Nanobody substitutions against a RelE/ParE family toxin

The target is a type II toxin-antitoxin system RelE/ParE family toxin from Flavobacteriales, possibly a single domain of it.

Target sequence: MEYFIEISEEAKANIEEALNYYSVISTSLKDRFEAELSKSIDLLSKNPLQHQIRYRKIRIAFTSVFPYGIHYIVENEYVYIFNILHTKRFFK

Starting nanobody, numbered sequentially along the chain: QVQLQESGGGLVQAGGSLRLSCAASGRTIYISAMGWFRQAPGKEREFVATISWSGGRTYYTDSVKGRFTISRDNAKNTVYLQMNSLKPDDTAVYYCAAAESPRRDLPLEEGYDYWGQGTQVTVSS

Here is the predicted structure of the unmutated complex.
């Protein structure tokens, strides 16, 4: 079973902040980050239940190349992504 | 902030095949579905096919089922429409469209946020 992905406005803001950060370093790093994040989100549409529930139904999937966590819940056939945060900023 | 570019249109004899491509550029990470609509002269634009990012689900209008196949290339943010067994009635301008939010009404134009300029497909008898 594959899931619908919904990205919250807060998570979109997180993505834009990260893209801005990497674009200041280089366009190629920004493009790679965007591609790797897209790949990670696509994997969640296929197997979102493989990550353990951390707290209050929230699960975290870590990106493999970049130090980010995708914070999400699963309800019915939907994956709701609430935040995408740098790993040093999880609990600020 | 998303741009769509169609290609692959042209003139083909009835019974022939064409493959349309639509490449998305810009801020594509939020795209949740891409699809094709077509408009024949003097007619309203109609749904042809769509593919959803969620589960790779595909949807087709009845008149093209078994003849048309929509597919996706994630690496290029590109969708393809393989059109086989073409008929003169398939003659139209074909438009690529993209949606950002998950939508239940994918066959409806209102569900799409971005549109390409269209590519002409002409099927001669």
């Amino acid at each position: 079973m594959e899931y619908f992905i919904e990205i919250s406005e807060e998570a979109k803001a997180n993505i834009e902040e990260a893209l801005n950060y990497y674009s200041v370093i280089s366009t190629s790093l920004k493009d790679r980050f965007e591609a790797e994040l897209s790949k990670s989100i696509d994997l969640l549409s296929k197997n979102p239940l493989q990550h353990q529930i951390r707290y209050r139904k929230i699960r975290i999937a870590f990106t493999s190349v970049f130090p980010y966590g995708i914070h999400y819940i699963v309800e019915n056939e939907y994956v709701y992504i609430f935040n995408i945060l740098h790993t040093k900023r999880f609990f600020k | 902030q998303v741009q769509l570019q169609e290609s692959g249109g042209g003139l083909v004899q009835a019974g022939g095949s064409l493959r349309l491509s639509c490449a998305a550029s810009g801020r594509t990470i939020y795209i949740s579905a891409m699809g094709w609509f077509r408009q024949a002269p003097g007619k309203e634009r109609e749904f042809v096919a769509t593919i959803s990012w969620s589960g790779g689900r595909t949807y087709y209008t009845d008149s093209v089922k078994g003849r048309f196949t929509i597919s996706r290339d994630n690496a290029k943010n590109t969708v393809y429409l393989q059109m086989n067994s073409l008929k003169p009635d398939d003659t139209a301008v074909y438009y690529c469209a993209a949606a950002e939010s998950p939508r239940r009404d994918l066959p409806l134009e209102e569900g799409y946020d971005y549109w390409g300029q269209g590519t002409q497909v002409t099927v001669s008898s």

Every statement about binding here rests on computed assessments of predicted structures, with nothing measured.

1. What does leucine in place of Arg27, in the nanobody's CDR1, do? The variant underperforms in silico against the starting design, which remains the reference (the best design so far). Arg27 forms a salt bridge with the target's Glu16 and lies against Leu19. Leucine cannot pair with an acid, a likely reason the variant has no reliable placement.

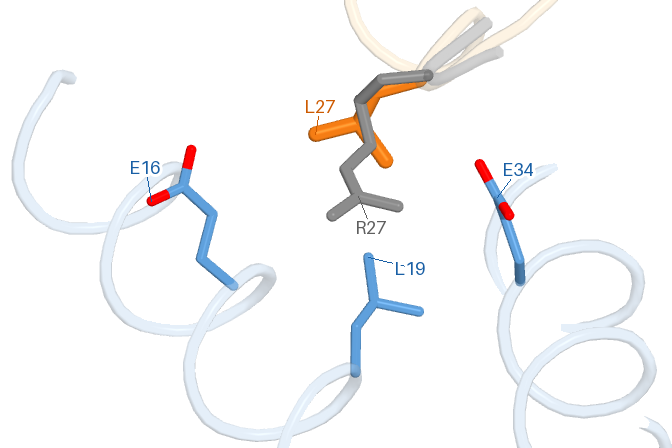
Leucine in place of Arg27 near Glu16, Leu19 and Glu34, with the old side chain gray, the new one orange and target residues blue. Only one of the repeated predictions is pictured each time, with dashes for its possible hydrogen bonds; the text goes by what most predictions agree on, which may be fewer bonds.

2. How does serine in place of Tyr30, also in CDR1, fare? Predicted affinity is lower. Tyr30 packs against the target's Lys12 and Ile15 and hydrogen-bonds to Glu16 and the Lys12 backbone. Serine keeps a hydroxyl but is probably too short to reach these partners, and its binding mode is uncertain.

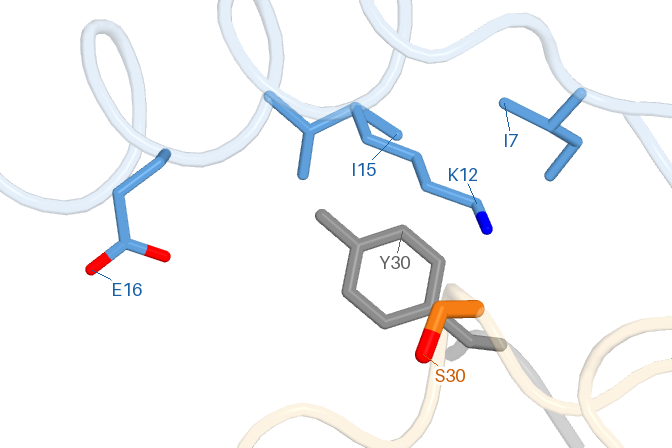
Serine in place of Tyr30, with the target's Ile7, Lys12, Ile15 and Glu16.

3. And leucine in place of Tyr30? By the model, this variant is less likely to bind, and it finds no convincing position. Leucine offers bulk for the target's Ile15, but its side chain cannot hydrogen-bond. Together with serine, this suggests that the site needs both reach and a polar tip.

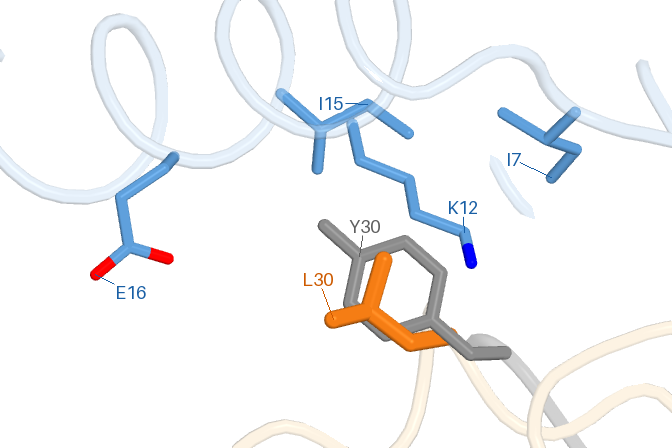
Leucine in place of Tyr30, beside the target's Ile7, Lys12, Ile15 and Glu16.

4. What follows from phenylalanine in place of Ile29 together with leucine in place of Tyr30? The pair underperforms in silico. In the reference, Ile29 rests against Glu34, Leu37, Ser38 and Ile41 on a target helix, while the variant cannot be placed with confidence. Leucine at 30 is already unfavorable alone, so phenylalanine's share is unknown.

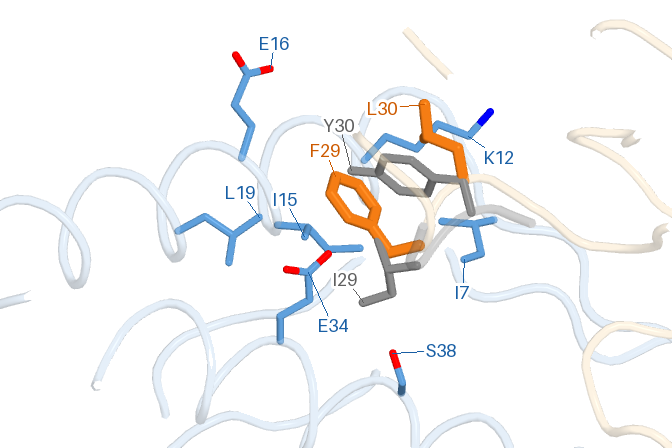
Phenylalanine in place of Ile29 and leucine in place of Tyr30, with target residues including Lys12, Ile15, Glu16 and Glu34.

5. What is the effect of tryptophan in place of Arg57, in CDR2? It lowers predicted affinity and leaves the complex ill defined. Arg57 lies against the target's Phe4 and forms a salt bridge with Glu77. Tryptophan might suit the aromatic neighbor, but it removes the charge facing Glu77, which may matter more.

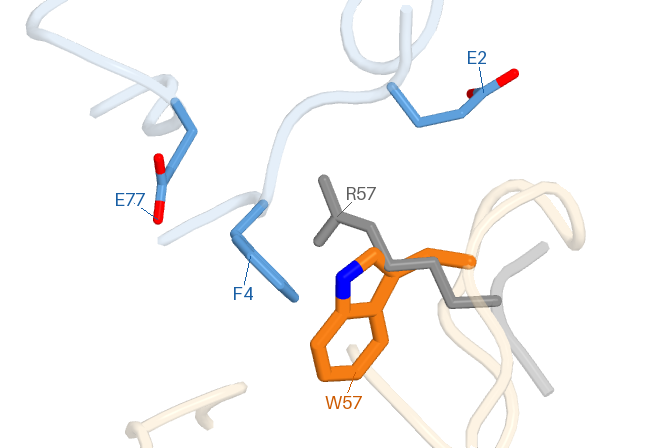
Tryptophan in place of Arg57, near the target's Glu2, Phe4 and Glu77.

6. How does arginine in place of Tyr30 compare? The model rates it less likely to bind and settles on no clear orientation. Arginine could in principle pair with the target's Glu16, but it lacks tyrosine's rigid ring and would bring positive charge near Lys12. Length and polarity alone seem insufficient.

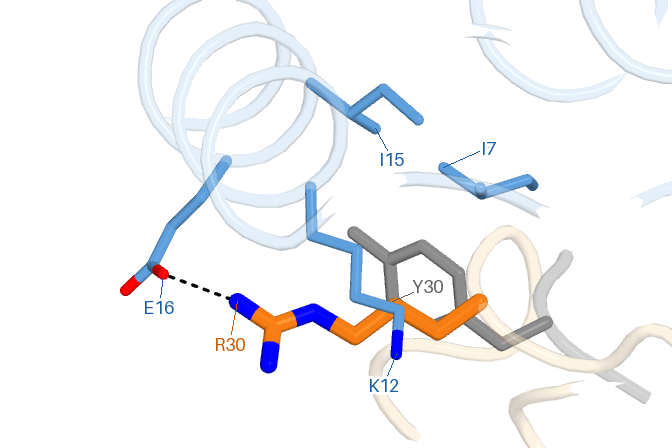
Arginine in place of Tyr30, with the target's Ile7, Lys12, Ile15 and Glu16.

7. What happens with proline in place of Ile29? In silico, the variant underperforms, with no dependable geometry. Proline has less reach toward the target's Leu37 and Ile41 and also constrains the backbone, so either lost packing or a reshaped CDR1 could be responsible.

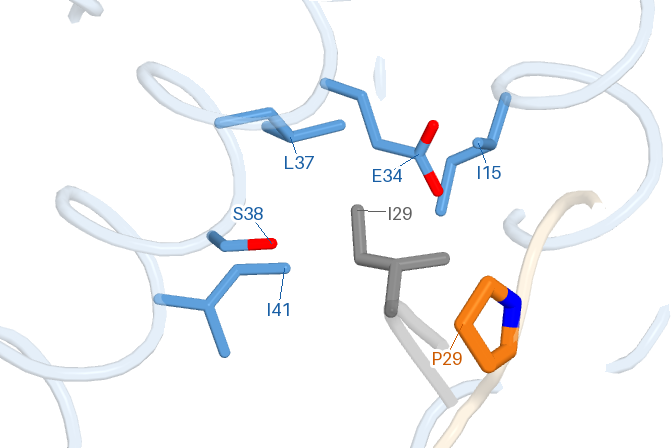
Proline in place of Ile29, overlaid on the earlier design's pose, with the target's Ile15, Glu34, Leu37, Ser38 and Ile41.

8. What about asparagine in place of Ile29? Predicted affinity falls, and the placement is again doubtful. A polar amide is probably a poor match for the target's Leu37 and Ile41, which isoleucine covers with hydrocarbon. The starting design is still the reference.

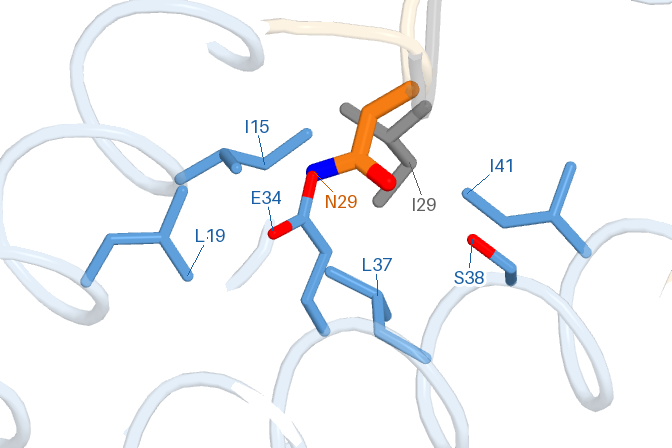
Asparagine in place of Ile29, overlaid on the earlier design's pose, with target residues including Ile15, Leu37 and Ile41.

9. What does tyrosine in place of Ser52, in CDR2, do? This variant outperforms the reference in silico and replaces it. Serine only grazes the target's Phe4, whereas tyrosine packs against it, and that aromatic contact plausibly explains the gain. Elsewhere, the nanobody's Tyr30 adds packing against Glu16, while its Gly56 loses a backbone hydrogen bond to Glu2.

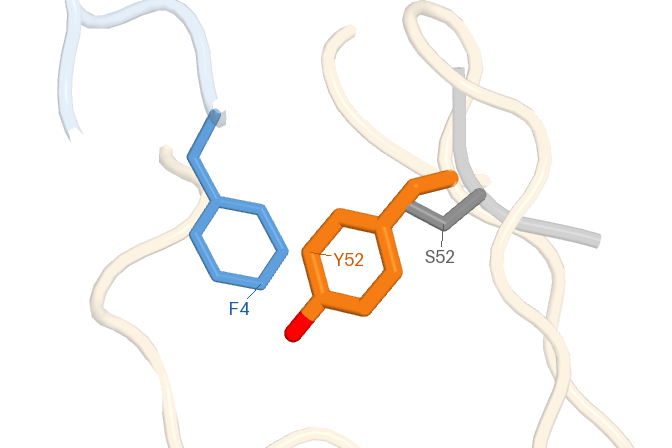
Tyrosine in place of Ser52, beside the target's Phe4.

10. How does arginine in place of Gly55, in CDR2, fare? It is less likely to bind, by the model. Gly55 scarcely meets the target's Glu2, and the variant yields no trustworthy arrangement, so contacts do not explain the loss. Arginine may fit the loop badly or put too much positive charge near the nanobody's Arg57.

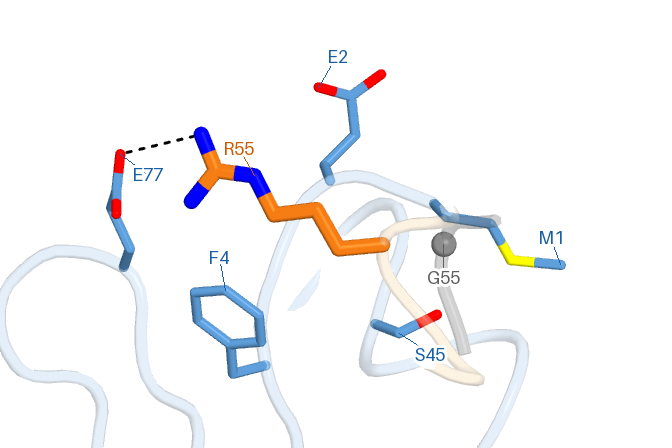
Arginine in place of Gly55, with the target's Met1, Glu2, Phe4, Ser45 and Glu77.

11. What comes of methionine in place of Ile29? Predicted affinity is about the same, so the reference stands. In this reference, Ile29 packs only against the target's Leu37, while methionine also reaches Ile15 and Glu34. The nanobody's Tyr30 loses its packing against Glu16, which may offset the wider coverage.

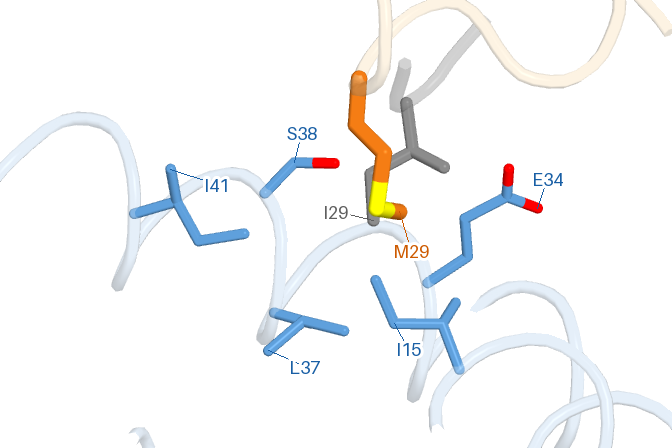
Methionine in place of Ile29, with the target's Ile15, Glu34, Leu37, Ser38 and Ile41.

12. With Tyr52 present, what does leucine in place of Tyr30 do? The variant is far less likely to bind, by the model, and has no credible placement. It gives up a ring that packs against the target's Lys12, Ile15 and Glu16, along with tyrosine's hydrogen bonds. The added CDR2 contact apparently cannot compensate.

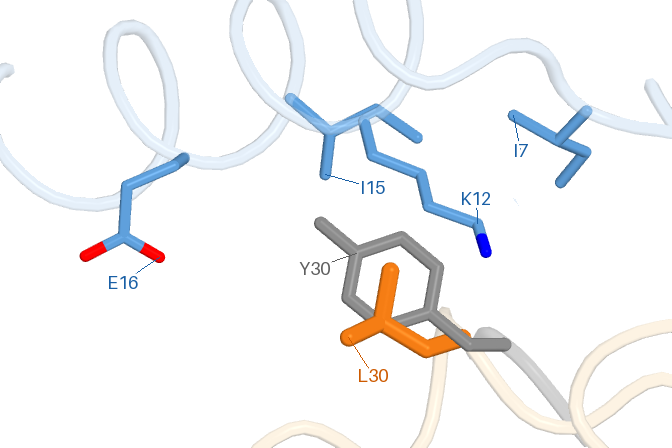
Leucine in place of Tyr30, near the target's Ile7, Lys12, Ile15 and Glu16.

13. How does phenylalanine in place of Ile29 perform when Tyr30 is left intact? It underperforms in silico, and its position on the target is unresolved. Since methionine is tolerated, the space beside the target's Leu37 seems to accept a flexible chain more readily than a broad, rigid ring.

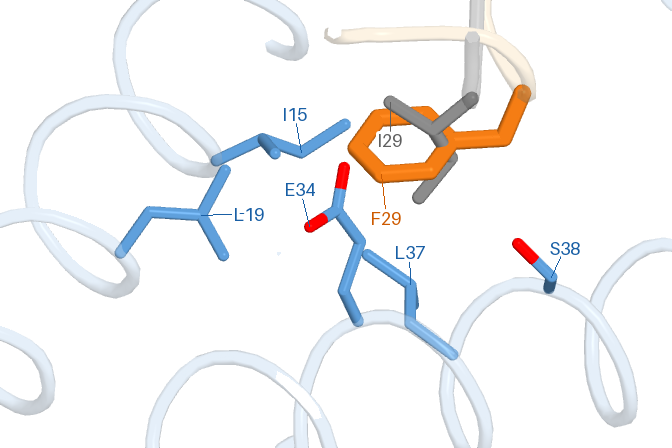
Phenylalanine in place of Ile29, with the target's Ile15, Leu19, Glu34, Leu37 and Ser38.

14. And valine in place of Ile29? Predicted affinity drops, with no well-defined complex. Valine keeps isoleucine's branching but is one carbon smaller, and may fall short of the target's Leu37. Nonpolar character appears to need sufficient length here.

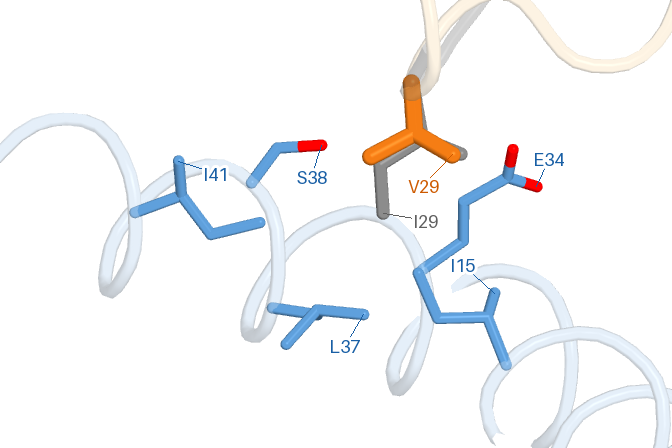
Valine in place of Ile29, with the target's Ile15, Glu34, Leu37, Ser38 and Ile41.

15. What is the effect of asparagine in place of Arg27? The variant underperforms by a wide margin in silico and cannot be reliably positioned. Short and neutral, asparagine cannot reproduce the salt bridge to the target's Glu16 and is poorly suited to covering Leu19. Taken with leucine, it points to a need for a long, positive side chain.

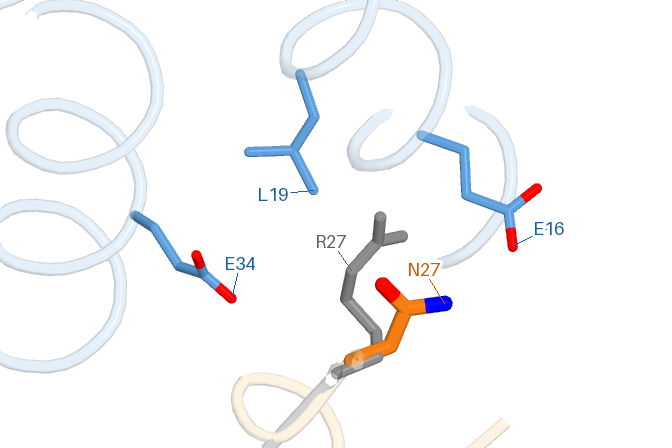
Asparagine in place of Arg27, near the target's Glu16, Leu19 and Glu34.

16. What happens with lysine in place of Gly55 together with serine in place of Arg57? Predicted affinity is higher, and this variant becomes the reference. Ser57 makes no lasting target contact, but Lys55 takes over the salt bridge to the target's Glu77 and the packing against Phe4. It also packs against Tyr3, hydrogen-bonds to the Glu2 backbone and forms a backbone-to-backbone hydrogen bond with Tyr3. One well-placed positive charge may be what this site prefers, which would fit the results for Trp57 and Arg55. Neither substitution is tested alone, so the gain belongs to the pair.

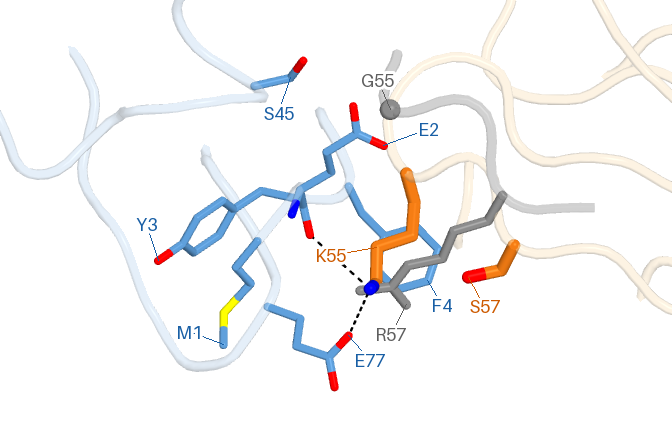
Lysine in place of Gly55 and serine in place of Arg57, with target residues including Glu2, Tyr3, Phe4 and Glu77.

17. How does arginine in place of Ser32, in CDR1, fare? By the model it is more likely to bind, and it is carried forward. Serine just brushes Ile5 on a target strand, while the longer arginine packs against it. The nanobody's Ser101 also gains a hydrogen bond to Glu6, and its Arg27 adds packing against Glu16 but comes near the like-charged Lys30. The benefit may therefore be spread across the interface.

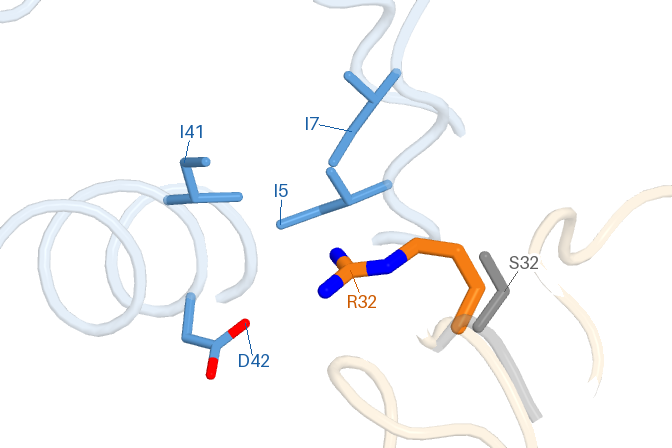
Arginine in place of Ser32, with the target's Ile5, Ile7, Ile41 and Asp42.

18. On this reference, what does methionine in place of Ile29 do? The two designs perform about equally in silico, so isoleucine stays. Here Ile29 contacts the target's Glu34, Leu37, Ser38 and Ile41. Methionine trades Ile41 for Ile15 and keeps the others, apparently an even exchange of nonpolar surface.

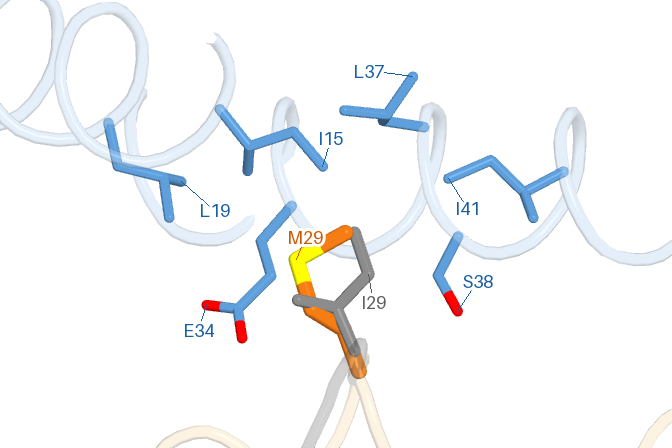
Methionine in place of Ile29, with target residues including Ile15, Leu37 and Ile41.

19. What follows from tyrosine in place of Gly26, in CDR1? Predicted affinity rises, and the substitution is kept. Glycine has only a marginal contact with the target's Glu34, and tyrosine has no persistent one, so contacts do not account for the gain. An effect on loop shape is possible.

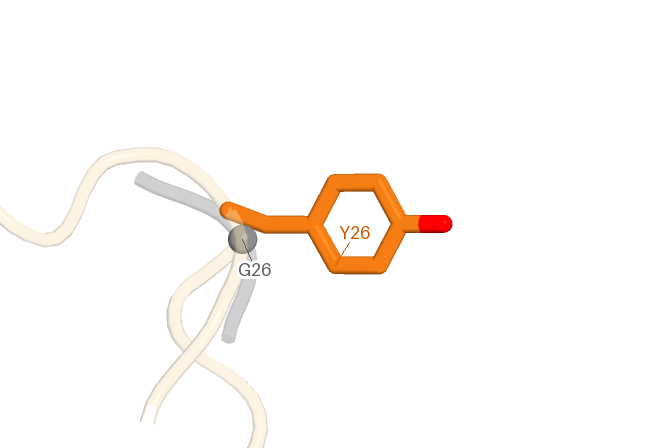
Tyrosine in place of Gly26, with no target residue near enough to be drawn.

This last variant is the best overall, carrying Tyr26, Arg32, Tyr52, Lys55 and Ser57. It far outperforms the starting design in silico, although its predicted interface is only moderately confident.

Final nanobody: QVQLQESGGGLVQAGGSLRLSCAASYRTIYIRAMGWFRQAPGKEREFVATIYWSKGSTYYTDSVKGRFTISRDNAKNTVYLQMNSLKPDDTAVYYCAAAESPRRDLPLEEGYDYWGQGTQVTVSS

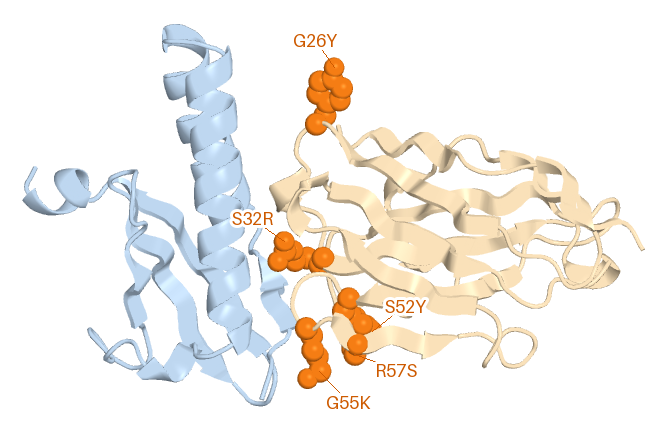
The whole final complex, with the target pale blue, the nanobody pale orange and side chains that differ from the start as orange spheres.

Along the target's helices, the predictions favor three CDR1 side chains: a long, positive Arg27 for Glu16 and Leu19, an isoleucine or methionine at 29 for the patch around Leu37, and Tyr30 for packing and hydrogen bonding around Lys12, Ile15 and Glu16. Tyrosine at 26 is also favored, for unclear reasons.

Along the target's first strand and nearby loops, they favor an aromatic residue at 52 against Phe4, and Lys55, combined with Ser57, to meet Glu77 and the backbone of Glu2 and Tyr3. They also favor Arg32, which in the final model packs against Ile5 and Ile7 and forms a salt bridge with Asp42. The nanobody's Ser54 and framework Arg72 engage Asp42 too, while CDR3 residues 100 to 103 contact the target's Lys12, Phe4, Ile5, Glu6 and Tyr78, though none of these nanobody positions is varied.

The predictions disfavor shorter, neutral residues at 27, serine, leucine or arginine at 30, and small, polar or aromatic residues at 29. They also weigh against tryptophan at 57 when it leaves Glu77 without a positive partner, and against arginine at 55 while Arg57 remains.